Interviewer: How does a minibinder grip a site that mixes exposed aromatic rings, both kinds of charge and a stretch of strand backbone? That is the problem posed by this avidin from Cypriniformes.

The target sequence is: MEKGKGVNVTGKWTNELGSVMTLKENKKHQISGTYKNEAEFKFSNKKESDGPGESADLVGYTNTHLSKDKILTTTITFCMAWKDEGSCSAFSGQIFQDDKGADVMKTTWLLHSPVESQTHNWEATRVGENTFHRIKE

The starting binder is: GRRRQRALVEALDELLDRVIKLSRSLEKRLADVDGDDDDADRRRAAMETAQYLFHALNVSYARVRNDGSDATLDAAEELIETTISFIEANA

A model of the two together, with the target as the first chain:
């Protein structure tokens, strides 16, 4: 049942919008990498961190846990700061395997764009979901 | 399907901005005490409602982008209609 390690997230991943991220995980479950936006859909005049050529460095963690019921889970978080708008994104999710054993990363993200005062802070956050699959190299 | 999903995503994205604009307009009108009316409490309540609608729109936007099922799209349409009615009532 248990193999002792869970999922190592090192590699390239793409999501349903065509964005690509490259992750490296060290022995302490710390992540580093890059996230590149490749928007397939433009839903507004604003690019929500998803234009061609726009990228950011990311850092984060994985957390692999063996439950009392012997279920091995790997959760993940990572974040980045976007250069030109003063915004930050944070992703939170879990890695699963599909019926063919391929890794699927399901995430929820927050994008915080700066506002001018505390009273407007509620306007600052957009929420989304992304599903990532591995890119073969 | 995909055409409906894209249309709803675009509508939700527009409404996220419109709710912010409405709340900012209400805030500005509250700061102006000229012709004080009995509607100050109503405007404060509308600003709070705008915040709740903004959060609901955010969740719906994320779901519709990732789930084109009829149930998800129907719920989004209902939220859109409610939000438009709210904006028009408080413009």
């Amino acid at each position: 049942m248990e193999k002792g390690k869970g999922v190592n997230v090192t590699g390239k991943w793409t999501n349903e919008l065509g964005s690509v991220m490259t992750l490296k995980e060290n022995k302490k479950h710390q992540i580093s990498g890059t996230y590149k936006n490749e928007a397939e859909f433009k839903f507004s005049n604003k690019k929500e961190s998803d234009g061609p050529g726009e990228s950011a460095d990311l850092v984060g963690y994985t957390n692999t846990h063996l439950s009392k019921d012997k279920i091995l889970t790997t959760t993940i978080t990572f974040c980045m700061a976007w250069k030109d708008e003063g915004s930050c994104s944070a992703f939170s999710g879990q890695i699963f395997q599909d019926d063919k054993g391929a890794d699927v990363m399901k995430t929820t993200w927050l994008l915080h764009s700066p506002v001018e005062s505390q009273t407007h802070n509620w306007e600052a956050t957009r929420v989304g979901e992304n599903t990532f699959h591995r890119i073969k190299e | 399907g995909r055409r409906r999903q894209r249309a709803l995503v675009e509508a939700l994205d527009e409404l996220l901005d419109r709710v912010i604009k409405l709340s900012r307009s209400l805030e500005k009108r509250l700061a102006d005490v000229d012709g004080d009316d009995d509607d100050a409490d109503r405007r404060r309540a509308a600003m709070e409602t705008a915040q709740y609608l903004f959060h609901a729109l955010n969740v719906s936007y994320a779901r519709v982008r990732n789930d084109g099922s009829d149930a998800t799209l129907d719920a989004a349409e209902e939220l859109i209609e409610t939000t438009i009615s709210f904006i028009e009532a408080n413009a």

Designer: The structures and outcomes here all come from computed models of the interface, not from measurements. At the start, the binder's first helix lies against target H120, W122, E123 and R126. Its second helix also meets target W122, then follows the target strand from T125 to E129.

Interviewer: What does D13Q+Q51D do to the binder?

Designer: It is predicted to diminish binding. Binder D13 starts in a salt bridge with target R126, while binder Q51 rests against target W122. Losing that charge pair or putting a carboxylate beside the ring could hurt, but the variant cannot be placed reliably, so its new contacts are unknown.

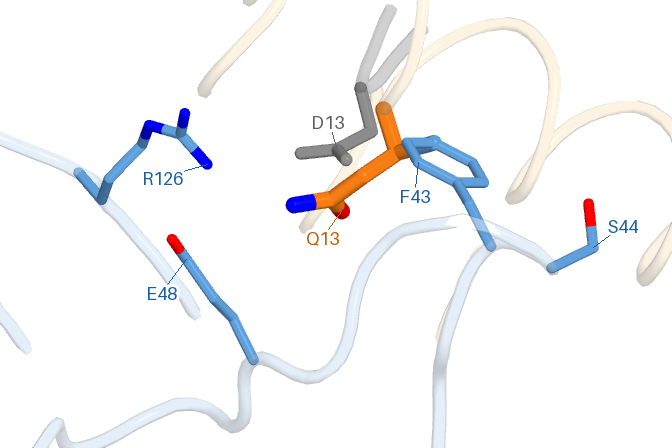
Binder D13Q is shown with target F43, E48 and R126, with the old side chain gray, the new one orange and target residues blue. Only one of the repeated predictions is pictured each time, with dashes for its possible hydrogen bonds; the text follows the consensus of the predictions, so the two can differ.

Interviewer: What about L16M+A50L?

Designer: This pair is predicted to boost binding and becomes the best design so far. In the first helix, binder M16 keeps leucine's contact with target R126. In the second, binder L50 loses alanine's faint touch on target W122, while binder V19 comes against that ring. The helices may fit better, though neither mutation can be credited alone.

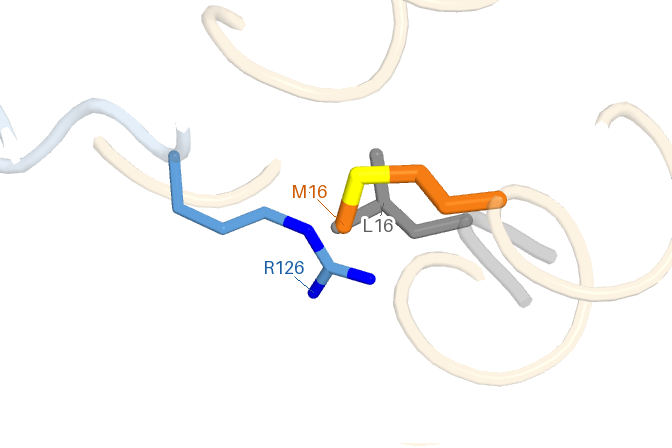
Binder L16M is shown with target R126.

Interviewer: And adding Y61R?

Designer: A large boost to binding is predicted, so it is carried forward. Binder Y61, in the second helix, has no lasting target contact, and the arginine sits near target R126, where like charges should repel. Binder F54 gains contact with that same target arginine, while binder D13 loses its salt bridge to it. These contacts do not readily explain the gain.

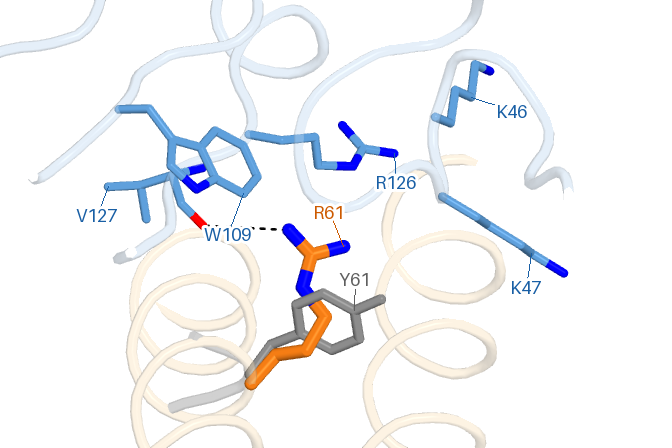
Binder Y61R appears with target W109, R126 and V127.

Interviewer: How does R24K+R65M fare?

Designer: It is predicted to diminish binding sharply. Binder R24, in the first helix, forms salt bridges with target E116 and E123 and a hydrogen bond with target H120. Lysine keeps the charge but only grazes target H120 and E123, perhaps because it lacks arginine's broad, branched tip. Binder position 65 meanwhile trades a light touch on target L17 for contact with target F43.

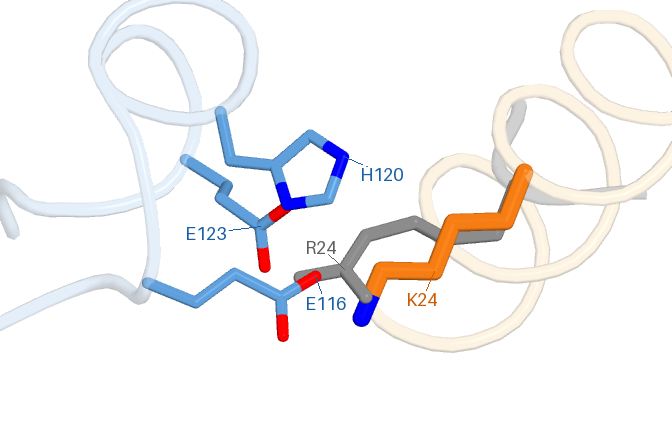
Binder R24K is shown with target E116, H120 and E123.

Interviewer: What happens with S23D+R65F?

Designer: Predicted binding diminishes. Binder F65 settles against target L17 and F43, and binder V9 also reaches that phenylalanine. Binder D23 stays against target W122, as serine does. Holding a charge against the ring may cost more than the added nonpolar contacts return, though the two effects are not separated.

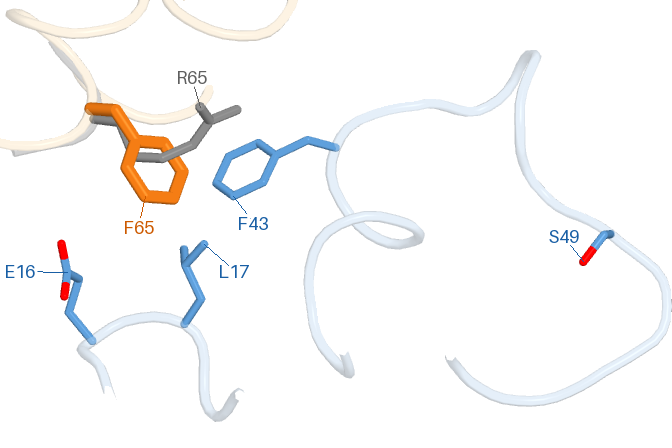
Binder R65F appears with target E16, L17 and F43.

Interviewer: And V19W alone?

Designer: That is predicted to diminish binding greatly. Binder V19, in the first helix, lies against target W122, and with tryptophan there the complex has no dependable arrangement. The space probably cannot accommodate such a large ring.

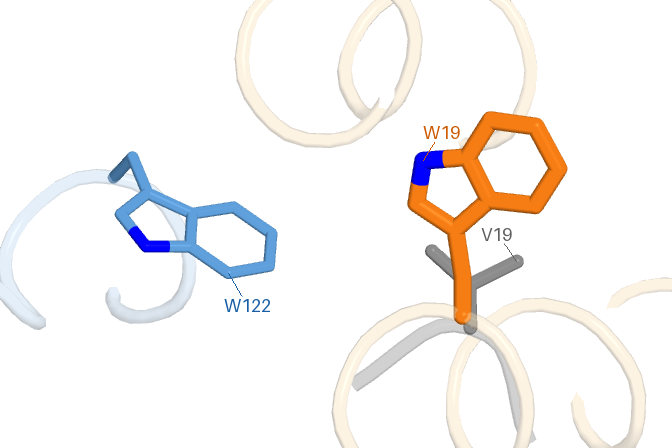
Binder V19W is shown with target W122.

Interviewer: Where does M16Q+V59Y+N66R lead?

Designer: To much diminished binding in the prediction. Binder Q16 adds a hydrogen bond to target R126, and binder R66 replaces a bond to the backbone of target E129 with a salt bridge to its side chain. However, binder Y59 loses valine's marginal contact with target V127, and binder I20 leaves target W122. New polar pairs, which compete with water, may not repay that lost nonpolar contact.

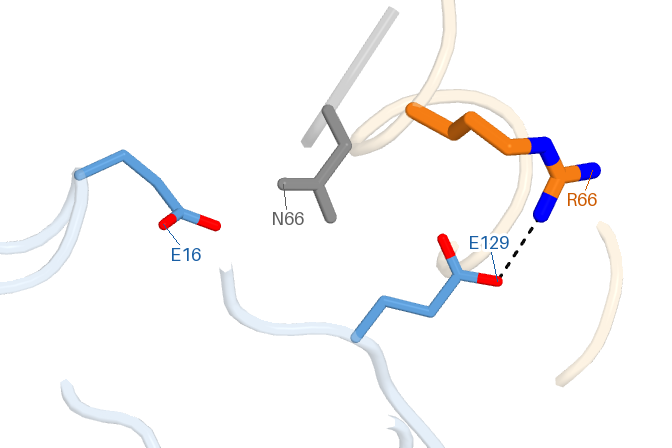
Binder N66R appears with target E16 and E129.

Interviewer: What about E27H+Q51I+R65D?

Designer: Binding is predicted to diminish steeply. Binder E27 hydrogen-bonds to target H120, a contact histidine does not keep. Binder I51 still meets target W122, while binder D65 loses arginine's slight reach to target L17. The missing hydrogen bond is a plausible cause, but any of the three mutations could contribute.

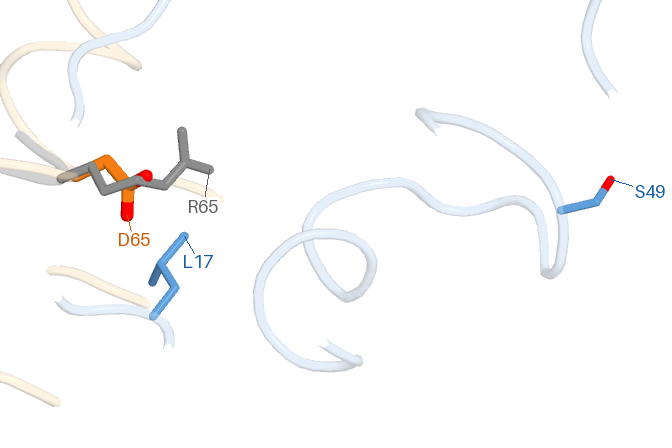
Binder R65D is shown with target L17 and S49.

Interviewer: What does S23Y do?

Designer: It leaves predicted binding about the same and is not kept. Tyrosine lies against target W122 just as serine does, so this first-helix position seems to have room for a ring without clearly profiting from it.

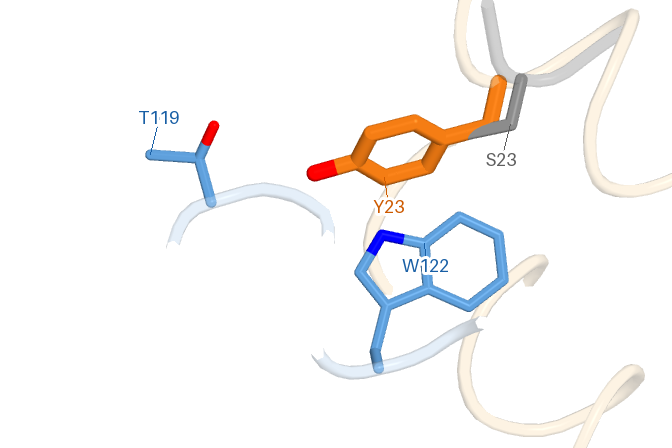
Binder S23Y appears with target T119 and W122.

Interviewer: And D17Y?

Designer: Predicted binding is essentially unchanged, so the best design so far stands. Binder D17 only skims target K46 and R126, and tyrosine finds no regular partner. Binder V9 and E10 gain contact with target F43, without evident net benefit.

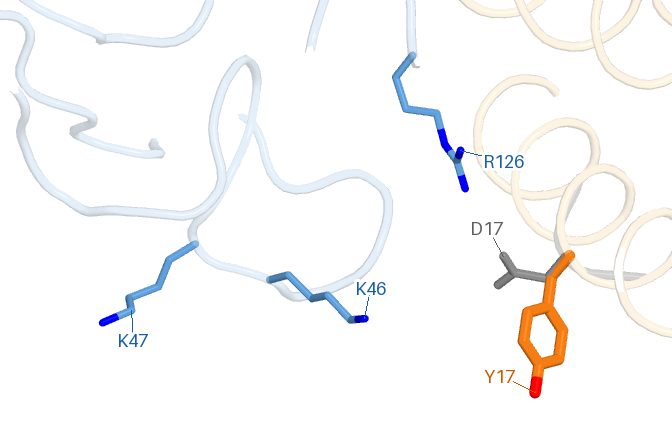
Binder D17Y is shown with target K46, K47 and R126.

Interviewer: How does D13A+L50Y+N58H turn out?

Designer: It is predicted to diminish binding severely, and the variant's position on the target is uncertain. Beforehand, binder D13 and L50 make little or no contact, whereas binder N58 hydrogen-bonds to the backbone of target T125 and V127. Its amide can both donate and accept bonds along a strand, so its loss is a likely, though unproven, explanation.

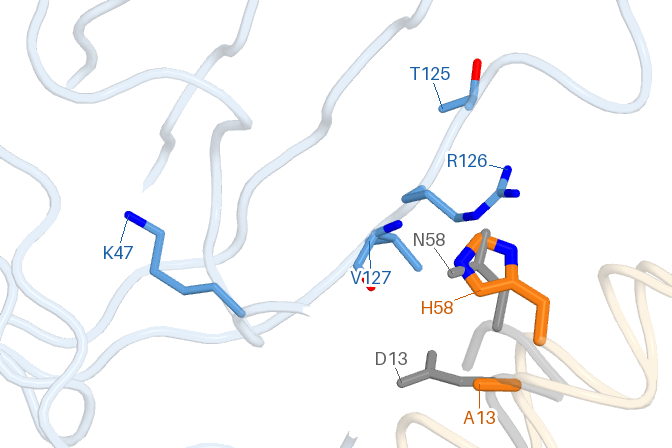
Binder N58H and D13A appear with target K47, T125, R126 and V127.

Interviewer: What comes of D13N+F54M?

Designer: The pair is predicted to diminish binding. Binder position 13 has no persistent contact before or after. Binder F54, in the second helix, spans target W122, E123 and R126, while methionine reaches only the tryptophan. That suggests a broad ring covers this patch better than a narrow, flexible chain.

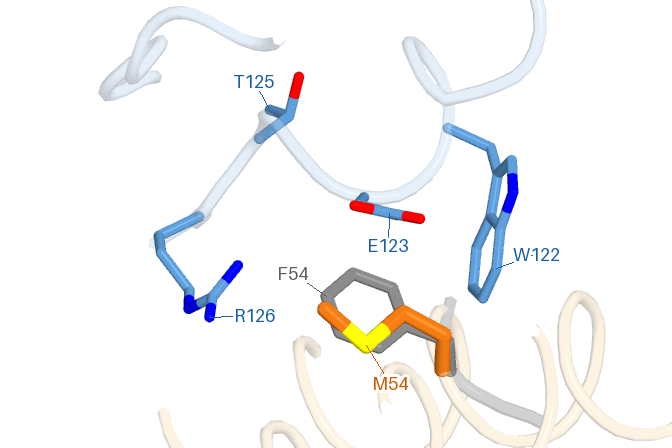
Binder F54M is shown with target W122, E123 and R126.

Interviewer: And R24M by itself?

Designer: That mutation is predicted to diminish binding. Methionine gives up all of arginine's links to target E116, H120 and E123. Together with the lysine variant, this suggests that the acidic patch wants both positive charge and arginine's hydrogen-bonding geometry.

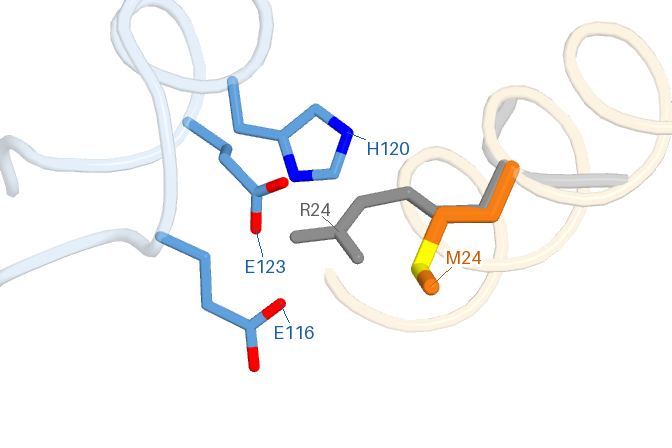
Binder R24M appears with target E116, H120 and E123.

Interviewer: What about I20A+A89R?

Designer: Predicted binding is greatly diminished. Binder I20 touches target W122 and E123, but alanine keeps only the glutamate. Binder V19 also leaves target W122, binder R24 loses its hydrogen bond to target H120, and binder F54 leaves target R126, although binder D13 regains its salt bridge. Position 89, in the binder's third helix, makes no lasting contact either way, so lost bulk at position 20 is the likelier cause.

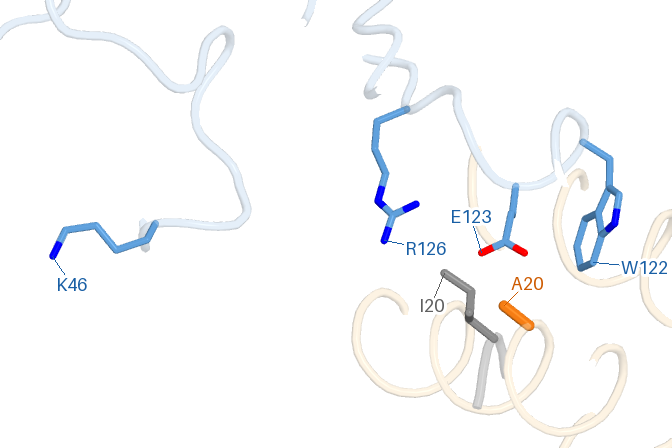
Binder I20A is shown with target W122, E123 and R126.

Interviewer: How does N58R+R65M compare?

Designer: It is predicted to diminish binding strongly. Binder R58 keeps the backbone bond to target T125 but loses the one to target V127, and binder M65 finds no stable partner. Hydrogen bonds from binder R24 to target H120 and from binder N66 to the backbone of target E129 also go, the latter moving to the side chain. Arginine may be too long to hold the helix snugly against the strand.

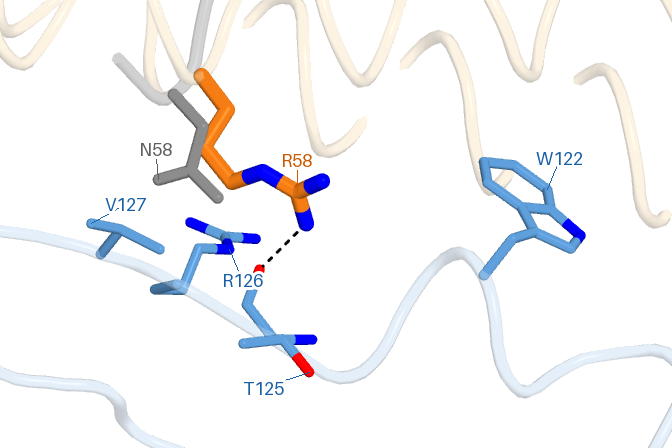
Binder N58R appears with target T125, R126 and V127.

Interviewer: And Q51L+A62W?

Designer: Binding is expected to diminish greatly, and no trustworthy placement emerges. In the best design so far, binder Q51 meets target W122 and binder A62 sits over target G128. Glycine lets a helix approach closely, so a rigid tryptophan might wedge the two apart, though the leucine may share the blame.

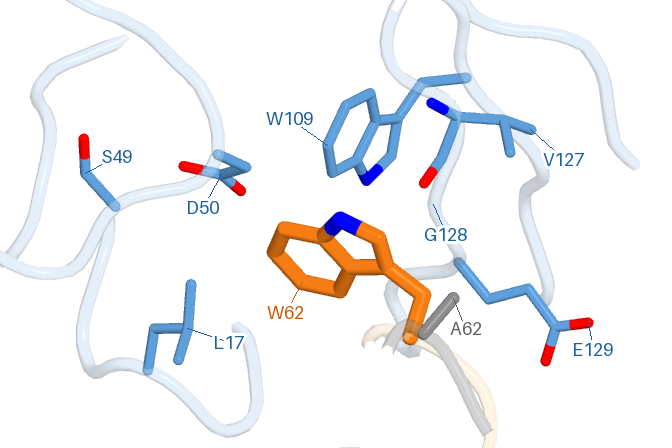
Binder A62W is shown with target V127, G128 and E129.

Interviewer: What does S23Y+A62M+R65W do?

Designer: It is predicted to boost binding, and all three mutations are carried forward. Binder M62 extends alanine's contact with target G128 to target V127 and E129. Where arginine only brushes target L17, binder W65 lies against target E16 and L17, hydrogen-bonding to that glutamate and to the backbone of target E129. Binder Y23 stays on target W122.

Elsewhere, target R126 regains binder D13 and loses binder F54, and binder N66 shifts its bond from the backbone to the side chain of target E129. Since S23Y alone changes little, wider coverage by the second helix probably explains the gain.

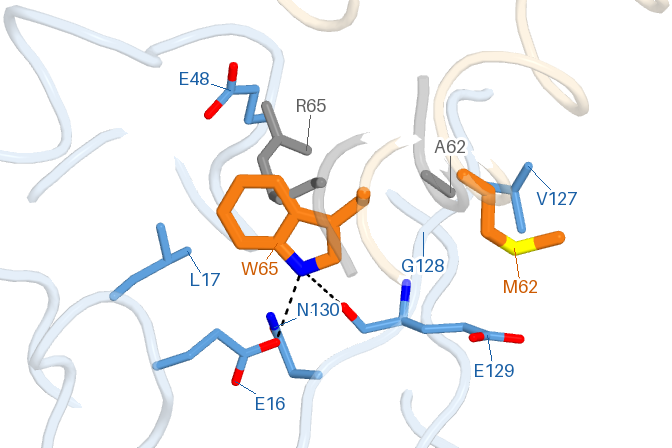
Binder R65W and A62M appear with target E16, L17, V127, G128 and E129.

Interviewer: What about N66G+E88R?

Designer: A boost to binding is predicted, making this the best design so far. Binder G66 gives up asparagine's hydrogen bond and hardly reaches target E129, while position 88, in the binder's third helix, has no consistent contact before or after. The contacts do not explain the improvement.

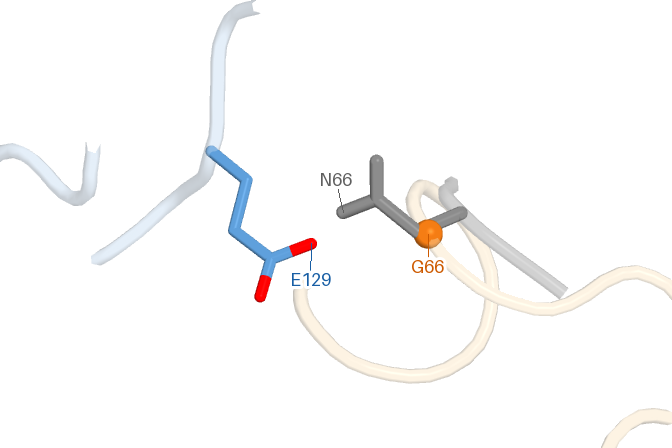
Binder N66G is shown with target E129.

Interviewer: And I20H+Y23F+L50W?

Designer: That variant is predicted to diminish binding sharply, and its contacts cannot be read with confidence. Beforehand, binder I20 and Y23 both lie against target W122, while binder L50 has no settled contact. A polar histidine in place of isoleucine could disturb that cluster, as could the new tryptophan's bulk or the loss of tyrosine's hydroxyl.

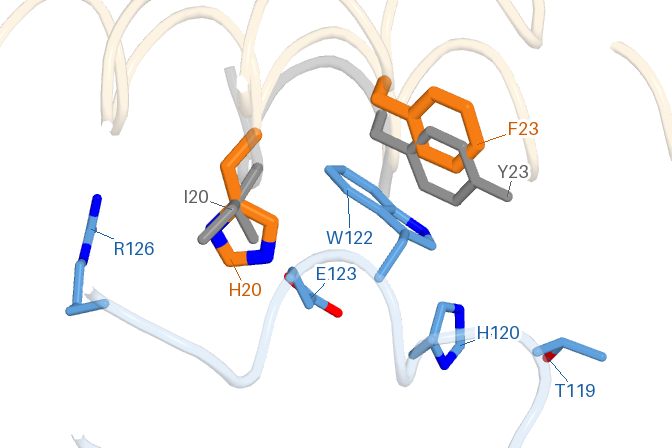
Binder I20H and Y23F appear with target H120, W122 and E123.

Interviewer: Which design comes out best overall?

Designer: The one carrying L16M+S23Y+A50L+Y61R+A62M+R65W+N66G+E88R. Its predicted binding is far better than the start's, and its interface is modelled with confidence.

Its sequence is: GRRRQRALVEALDELMDRVIKLYRSLEKRLADVDGDDDDADRRRAAMETLQYLFHALNVSRMRVWGDGSDATLDAAEELIETTISFIRANA

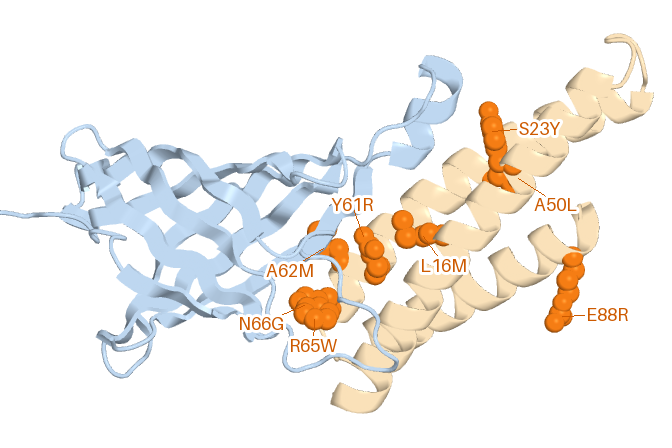
The final complex is shown with the target pale blue, the binder pale orange and side chains that differ from the start as orange spheres.

Interviewer: So what does this target want from a binder?

Designer: The predictions favor surrounding target W122 with a substantial aliphatic side chain at binder position 20 and an aromatic ring at 54, supported by binder Q51 and either serine or tyrosine at 23. Next to that cluster, they favor arginine at binder position 24 for target E116, H120 and E123, and glutamate at 27 for target H120.

Along the target strand, they favor a short amide at binder position 58 for backbone hydrogen bonds and, taken together, flexible methionine at 62 and tryptophan at 65. In the final model, target R126 is held by binder D13, M16 and D17. Binder R61 also lies against it and bonds to the backbone of target V127, which may offset the like charges.

The predictions argue against a bulky ring at binder position 19 and against replacing binder R24. Less directly, because those mutations come in groups, they discourage a small or polar residue at binder position 20, acids beside target W122, replacing binder F54 or N58, and tryptophan over target G128. They favor keeping that core intact while extending contact toward target E16, L17 and E129.